The starting design is a 65-residue minibinder made of three helices, and it sits on its target with the second and third. The target is ribosome hibernation promoting factor from Aeoliella, or possibly one domain of it, a member of a protein family that helps bacteria park idle ribosomes. Every structure and every effect on binding described here is a plausible estimate from a prediction model; none of it was measured.

Target sequence: MQVRVSTRHGHLSEASKEKITKKVEKLRRLFDRLNDIQVVVDLKDEHNPIVEVQASAEKAKDFVASEKSTEMMAALDLVLDKLEKQLRRYKEKVVERHRDRDREGRQAESEYTADEEE

Starting design: SREEIKRRLVRQSRRLVRRLLRSGAMSAAFAEDQTNAIAELAEAGDIEGLREVLERLQRRLREAQ

Backbone model:
């Protein structure tokens, strides 16, 4: 998993970029198919930085969230909370589709058996 | 010289960060980040980066007045 941190309308220190990278790494625990995470910090209004995160995964859609806060790291926390919710919902849909296919397979097999009895 | 230009840009940028912090126009967390960014750009010899930081700080000061 690769994490890239960039800024718009300003500069961030490497120390701050490293803090962001470490915090974003926690998304790996939620979805191990994540292969790329892009973080953009918009400093146009330095009192209210905007943090946007796009998480890309194999065989899945991109997950995107954006938040504004009076502190950059607080905005990042809000974004990560939103992404966590998106990832959990995606994983639940994948599990539900597998259960639905299993039920449909058993139902189709039952229909074949019933037809044979007829 | 390049070294003199670099030292001047660093001095001016650090002075503006302190001024913005004291006036409340910049948070302590962001002032620390910007001080670190100035030092990193200076260590890398990135004169253009230092000019960009100085320009943003000057603009920020004008907006705060």
């Amino acid at each position: 998993m690769q994490v890239r941190v960039s800024t718009r309308h300003g500069h961030l220190s490497e120390a701050s970029k490293e803090k962001i990278t470490k915090k974003v790494e926690k998304l790996r625990r939620l979805f191990d198919r994540l292969n790329d995470i892009q973080v953009v910090v918009d400093l146009k209004d330095e009192h209210n930085p905007i943090v946007e995160v796009q998480a890309s995964a194999e065989k899945a859609k991109d997950f995107v969230a954006s938040e504004k806060s009076t502190e950059m790291m607080a905005a990042l926390d809000l974004v990560l909370d939103k992404l966590e919710k998106q990832l959990r919902r995606y994983k639940e849909k994948v599990v539900e589709r597998h259960r639905d296919r299993d039920r449909e397979g058993r139902q189709a097999e039952s229909e074949y058996t019933a037809d044979e009895e007829e | 010289s390049r070294e003199e230009i670099k030292r001047r840009l660093v001095r001016q940028s650090r002075r503006l960060v302190r001024r913005l912090l004291r006036s409340g126009a910049m948070s302590a967390a962001f002032a620390e980040d910007q001080t670190n960014a100035i030092a990193e750009l200076a260590e890398a010899g990135d004169i253009e980066g230092l000019r960009e930081v100085l320009e943003r700080l000057q603009r920020r000061l004008r907006e705060a007045q």

The modelled site on the target is a run of loop and helix from H9 to K19, flanked by L43, E46 and H47, with E71 close by. From the binder's helix 2, F30 lies against the target's L43 and E46, D33 hydrogen-bonds to S13 and S16, and Q34 reaches the backbone of H11. Further along, A37 touches S13, and E40 hydrogen-bonds to the backbone of E14 despite the like charge on that residue. From helix 3, E52 and V53 meet H11, while R56 and R60 form salt bridges with the target's E46. In the loop before helix 2, the backbone of A25 hydrogen-bonds to H47. Each trial below changes the running best, which at first is this design.

Trial 1 is F30Q, on helix 2. The replacement is strongly disfavored by the calculation, and the starting design remains the running best. F30 rests its ring on the target's L43 and the chain of E46. With Q30 the model no longer commits to a placement, so there are no new contacts to read. A likely reason is that glutamine is polar and has no aromatic face to offer L43.

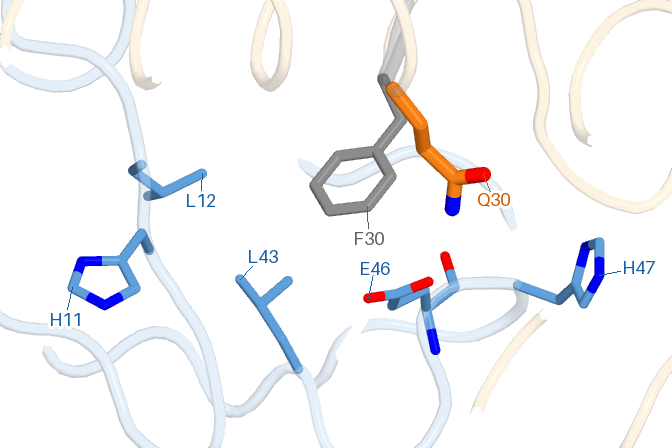
Close-up of F30Q laid onto the earlier design's pose, with the old side chain in gray, the new one in orange, and the target's H11, L12, L43, E46 and H47 in blue. Only one of the repeated predictions is pictured each time, with dashes for its possible hydrogen bonds; the description keeps to bonds found in a majority of the models.

Trial 2 is G49S, near the start of helix 3. It is computed to be favorable, by a plain margin, and S49 is carried forward. G49 sits at the edge of the target's H11 with only a marginal contact, and S49 is modelled in much the same position. The contacts therefore don't explain the gain. One possibility is that serine suits a helix better than glycine, which is unusually flexible.

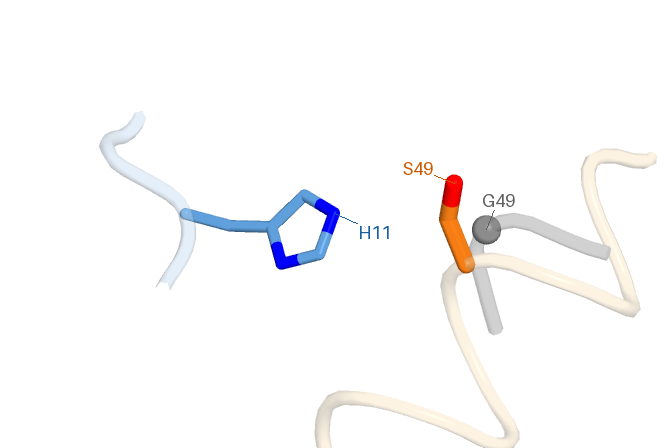
Close-up of G49S beside the target's H11.

Trial 3 is S49Y, at the same position. The modelled interface deteriorates badly, and the running best keeps S49. The serine is small and lies just at the margin of H11. Y49 puts a large aromatic ring there, and the model loses confidence in how the two proteins fit together. An aromatic ring can stack well on histidine in general, but here its bulk is probably too much for the space.

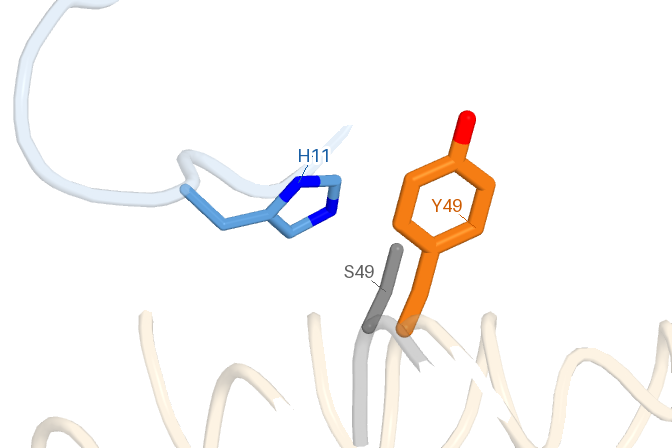
Close-up of S49Y beside the target's H11.

Trial 4 is D33W, on helix 2. It is predicted to destabilize the complex by a wide margin, so D33 stays. This aspartate is among the busiest residues in the interface: it touches L12 and S13, hydrogen-bonds to the backbone of S13, and also bonds to S13 and S16. W33 leaves the model without a dependable pose. Tryptophan is far larger and has no negative charge, so it is a poor stand-in for a compact acid facing two serines.

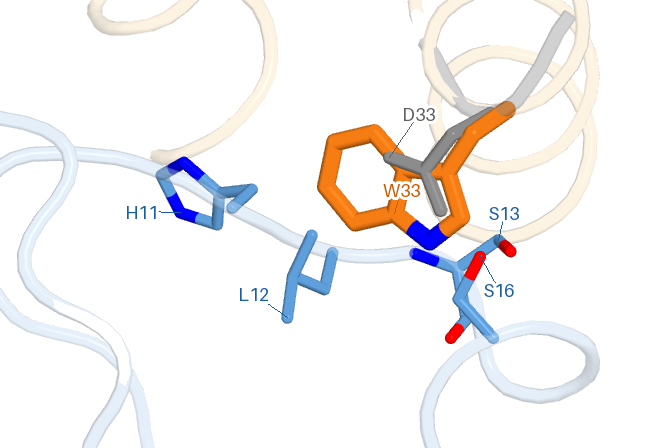
Close-up of D33W laid onto the earlier design's pose, with the target's H11, L12, S13 and S16.

Trial 5 is L41K, toward the end of helix 2. The calculation disfavors it heavily, and the running best is unchanged. L41 has no steady contact with the target in this design, yet K41 is enough to cost the model its confident placement. The contacts don't say why. Perhaps the leucine's greasy side chain matters to the binder's own packing, which a charged lysine would disturb.

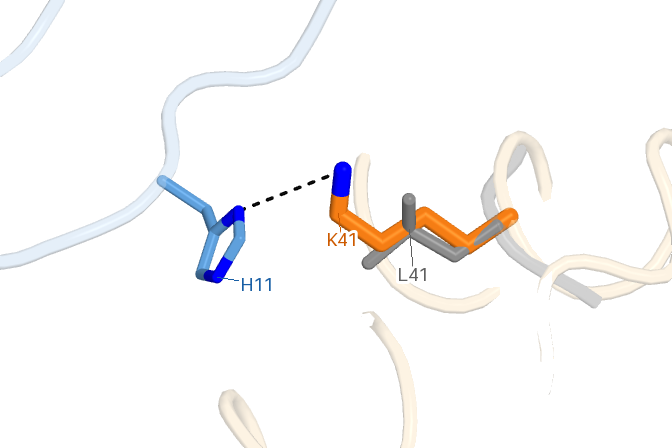
Close-up of L41K near the target's H11.

Trial 6 is D33Y, back at the aspartate that faces S13 and S16. This replacement is computed to be highly unfavorable, and D33 is kept. Tyrosine, unlike tryptophan, carries a hydroxyl group that could in principle hydrogen-bond to a serine. Even so, no trustworthy pose emerges with Y33. It shares with tryptophan a big ring and the absence of a negative charge, and either may be the problem.

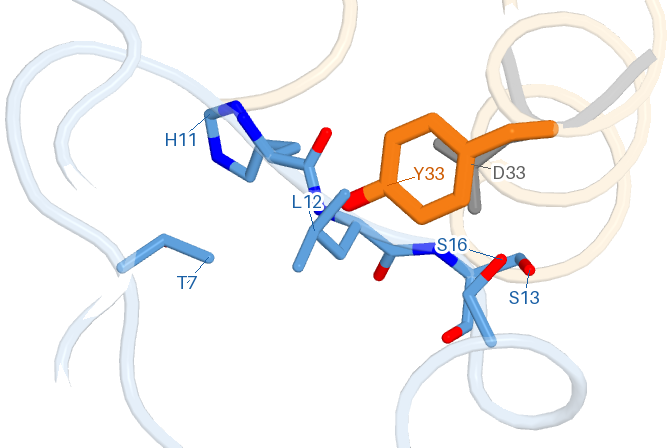
Close-up of D33Y laid onto the earlier design's pose, with the target's T7, H11, L12, S13 and S16.

Trial 7 is F30L, which swaps one greasy side chain for another. The modelled interface deteriorates sharply, and F30 remains in the running best. The phenylalanine covers L43 and E46 on the target; with L30, the predicted arrangement becomes unreliable. Since leucine is hydrophobic too, greasiness alone doesn't seem to be enough here. The broad, flat ring of phenylalanine is the more likely requirement.

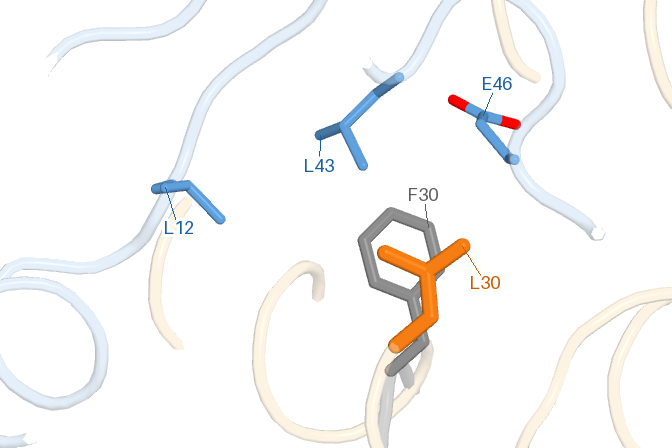
Close-up of F30L with the target's L12, L43 and E46.

Trial 8 is L41T. It is strongly disfavored by the calculation, and L41 stays. Neither L41 nor T41 holds a steady contact with the target, but there are shifts around them. The backbone of G24 gains a hydrogen bond to H47, and E40 now bonds to the backbone of A15 and moves out of E14's reach. In exchange, V53 comes off H11 and R56 gives up its bond to the backbone of H9. Threonine is smaller and more polar than leucine, so weaker packing inside the binder could be behind this, though the contacts can't confirm it.

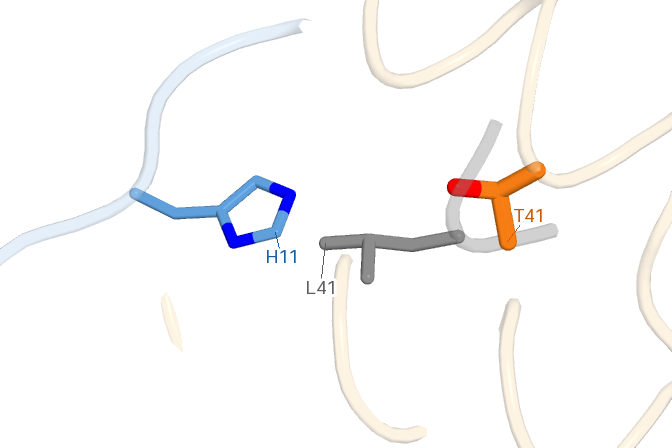
Close-up of L41T near the target's H11.

Trial 9 is D33S. It is predicted to destabilize the complex severely, and the running best retains the aspartate. Serine is small and can still hydrogen-bond, so neither bulk nor a lack of polarity can be blamed. S33 nevertheless leaves the model unsure of the pose. What it lacks is the negative charge, which suggests that the target's S13 and S16 are better served by a full carboxylate than by a hydroxyl.

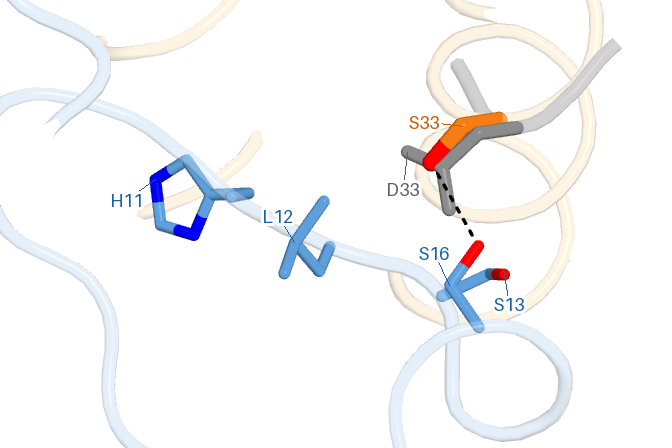
Close-up of D33S with the target's H11, L12, S13 and S16.

Trial 10 is L41Q. The replacement is computed to be unfavorable, by a plain margin, and L41 is kept. Q41 makes no steady contact with the target either. Nearby, the backbone of G24 gains a hydrogen bond to H47, E40 gains one to the backbone of A15, and R60 takes over a bond to the backbone of H9 as R56 lets go of that residue. The count of bonds hardly suffers, so the visible contacts don't explain the loss. Like lysine and threonine at this position, glutamine gives up the leucine's greasy character.

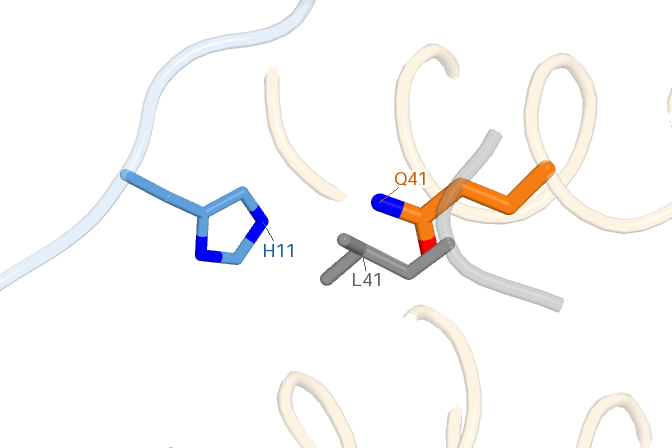
Close-up of L41Q near the target's H11.

Trial 11 is E40Q, on helix 2. The calculation disfavors it, plainly though not drastically, and E40 stays. The glutamate lies against S13 and E14 and hydrogen-bonds to the backbone of E14, with its negative charge near that of E14. Q40 keeps the packing and the bond while removing the repulsion, which on paper sounds like a gain. The listed contacts don't account for the result; all that can be said is that the acid's charge seems to be worth something here.

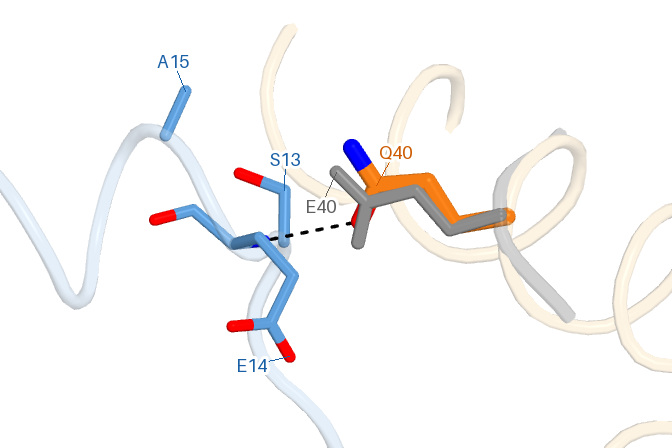
Close-up of E40Q with the target's S13, E14 and A15.

Trial 12 is E40V. The modelled interface deteriorates by a large margin, and the running best still has E40. Where the glutamate bonds to the backbone of E14, V40 leaves the model with no placement it trusts. Valine's side chain is purely hydrocarbon and cannot hydrogen-bond, so the polar backbone it faces would probably go unsatisfied.

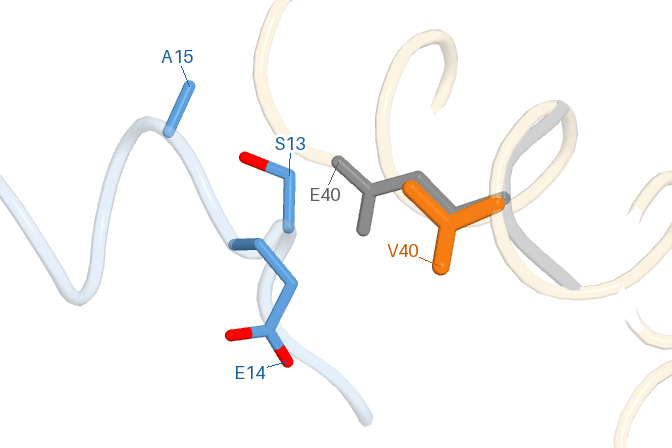
Close-up of E40V laid onto the earlier design's pose, with the target's S13, E14 and A15.

Trial 13 is D33E, which keeps the charge and lengthens the side chain. It is computed to be very unfavorable, and D33 stays in place. The aspartate's bonds to S13 and S16 are not recovered in any pose the model is sure of. As glutamate is also an acid, the extra length is the likely difficulty: the position appears to need a side chain that is both negative and short.

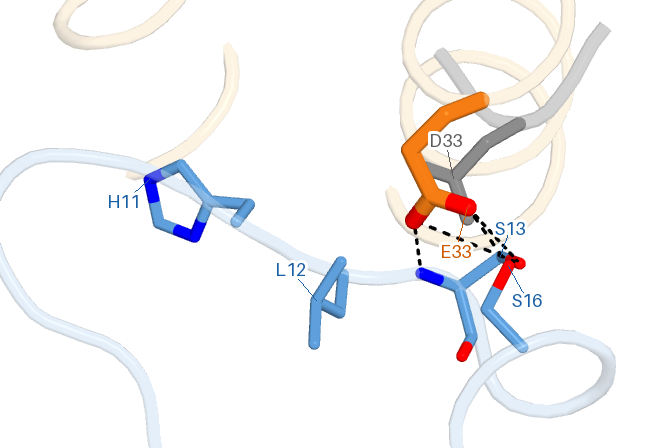
Close-up of D33E with the target's H11, L12, S13 and S16.

Trial 14 is A37V, in the middle of helix 2. It is favored by the calculation, by a plain margin, and V37 joins S49 in the running best. A37 touches only S13 on the target, whereas V37 reaches H11, L12 and S13. The hydrogen bond from the backbone of A25 to H47 disappears, but the trade still comes out ahead. The slightly larger hydrophobic side chain probably fills space that alanine left open beside L12.

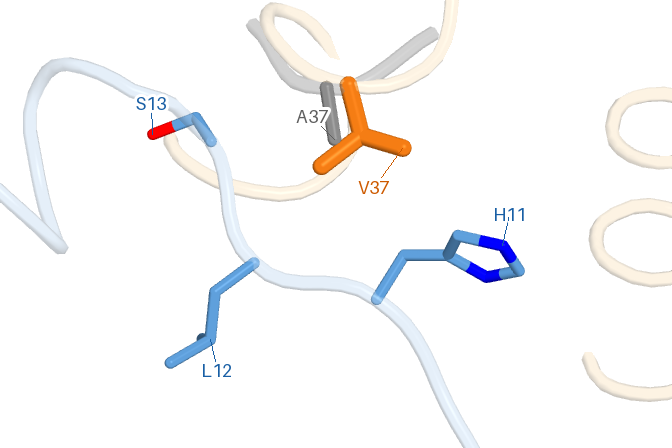
Close-up of A37V with the target's H11, L12 and S13.

Trial 15 is E40Q again, now with V37 in the background. It is once more predicted to destabilize the complex to a plain degree, and E40 is retained. Q40 again lies on S13 and E14 and bonds to the backbone of E14, just as the glutamate does. The new neighbor has not altered the verdict, and the contacts still offer no clear reason beyond the missing charge.

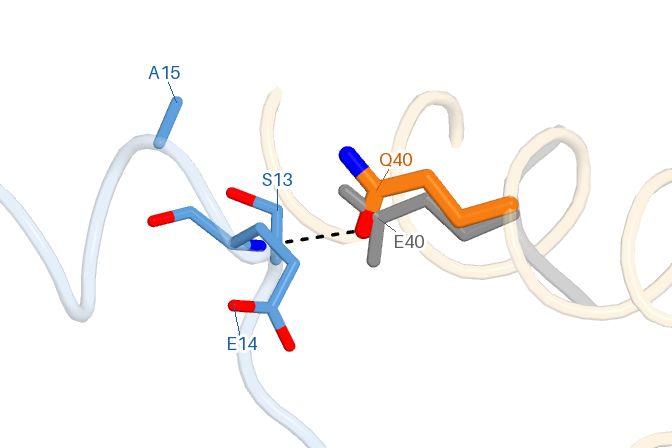
Close-up of E40Q, tried in the V37 background, with the target's S13, E14 and A15.

Trial 16 is V37F. The modelled interface deteriorates greatly, and V37 is kept. The valine nestles against H11, L12 and S13. F37 lies on the target's R4 instead, and the whole binder is placed differently. Phenylalanine is hydrophobic as well, so size is the probable obstacle: there seems to be room for a valine, but not for a ring.

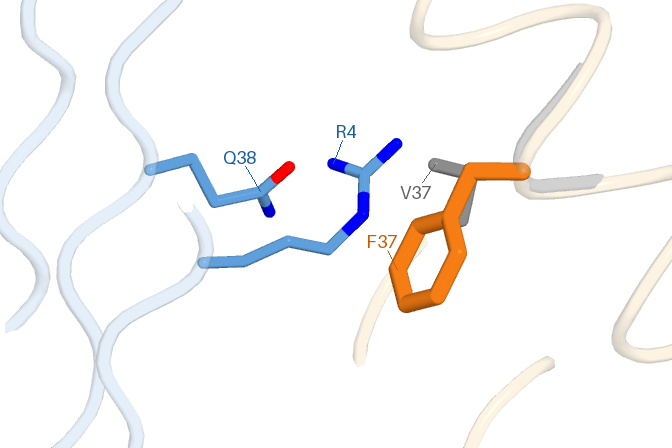
Close-up of V37F in its new pose, with the old binder laid onto it and the target's R4 and Q38 shown.

Trial 17 is Q34R, on helix 2. The replacement is computed to be highly favorable, and R34 is carried forward with S49 and V37. Q34 hydrogen-bonds to the backbone of H11. R34 keeps that bond and adds a salt bridge with E46, a natural match of opposite charges. S49 also gains a hydrogen bond to H11. Some packing is given up: D33 on L12, R56 on H9 and R60 on E46. The new salt bridge is the likeliest source of the gain.

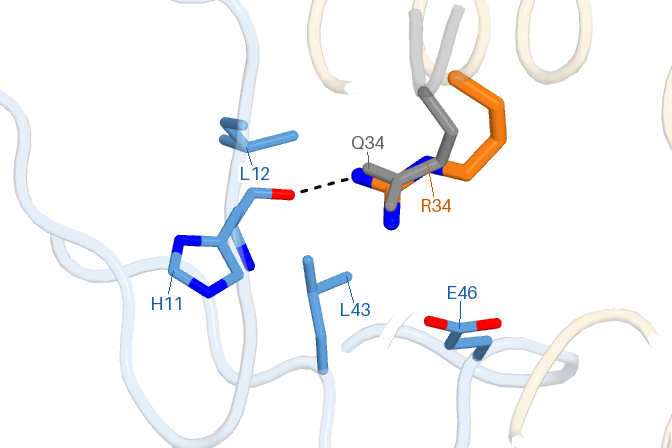
Close-up of Q34R with the target's H11, L12, L43 and E46.

Trial 18 is E40R, which reverses the charge beside the target's E14. It is disfavored by the calculation, by a plain margin, and E40 stays. R40 does form a salt bridge with E14, replacing the like charges with opposite ones. However, it loses the contact with S13 and the hydrogen bond to the backbone of E14. Those losses may outweigh the salt bridge.

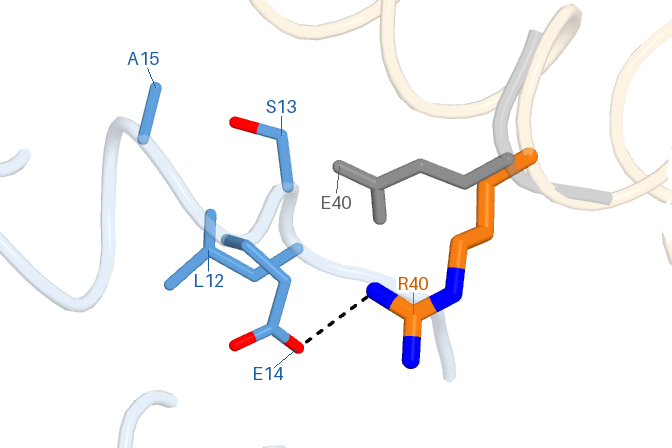
Close-up of E40R with the target's L12, S13, E14 and A15.

The overall best is therefore the running best from trial 17, which differs from the starting design by G49S, A37V and Q34R. It is predicted to be far better than the start, and the model is confident of its interface.

Final design: SREEIKRRLVRQSRRLVRRLLRSGAMSAAFAEDRTNVIAELAEAGDIESLREVLERLQRRLREAQ

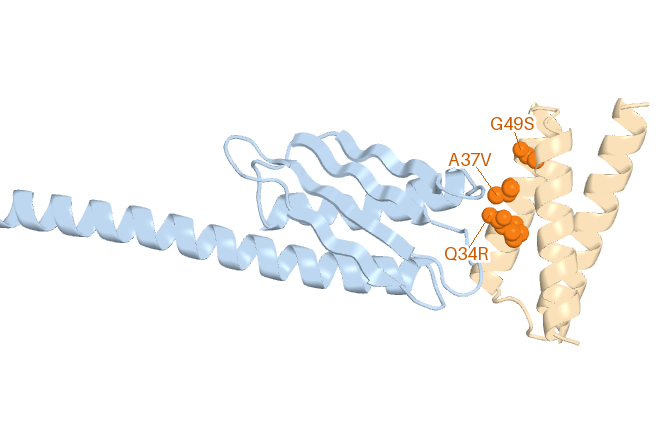
The whole final complex, with the target in pale blue, the binder in pale orange, and the side chains that differ from the start as orange spheres.

What does this target want from a binder? The predictions favor a short acid facing S13 and S16: D33 outdoes a longer acid, a small hydroxyl and two large rings. Against L43 and E46 they favor the aromatic ring of F30 over leucine or glutamine. Beside H11, L12 and S13 they favor a mid-sized hydrophobic residue, with valine ahead of both alanine and phenylalanine.

E46 calls for positive charge. R34 supplies it while holding the backbone of H11, and R56 also pairs with E46 in the final model, though R56 was never varied. Near E14, the predictions favor keeping glutamate at position 40. Glutamine, valine and arginine all do worse, and the glutamine result warns against assuming that removing a like-charge contact must help.

At position 49, next to H11, small is favored: serine over glycine, and over tyrosine by far. Leucine is favored at position 41 over lysine, threonine and glutamine, for reasons the contacts leave open, although it does touch H11 in the final model. The things to avoid are bulky rings at positions 33, 37 and 49, and polar replacements at 30 and 41.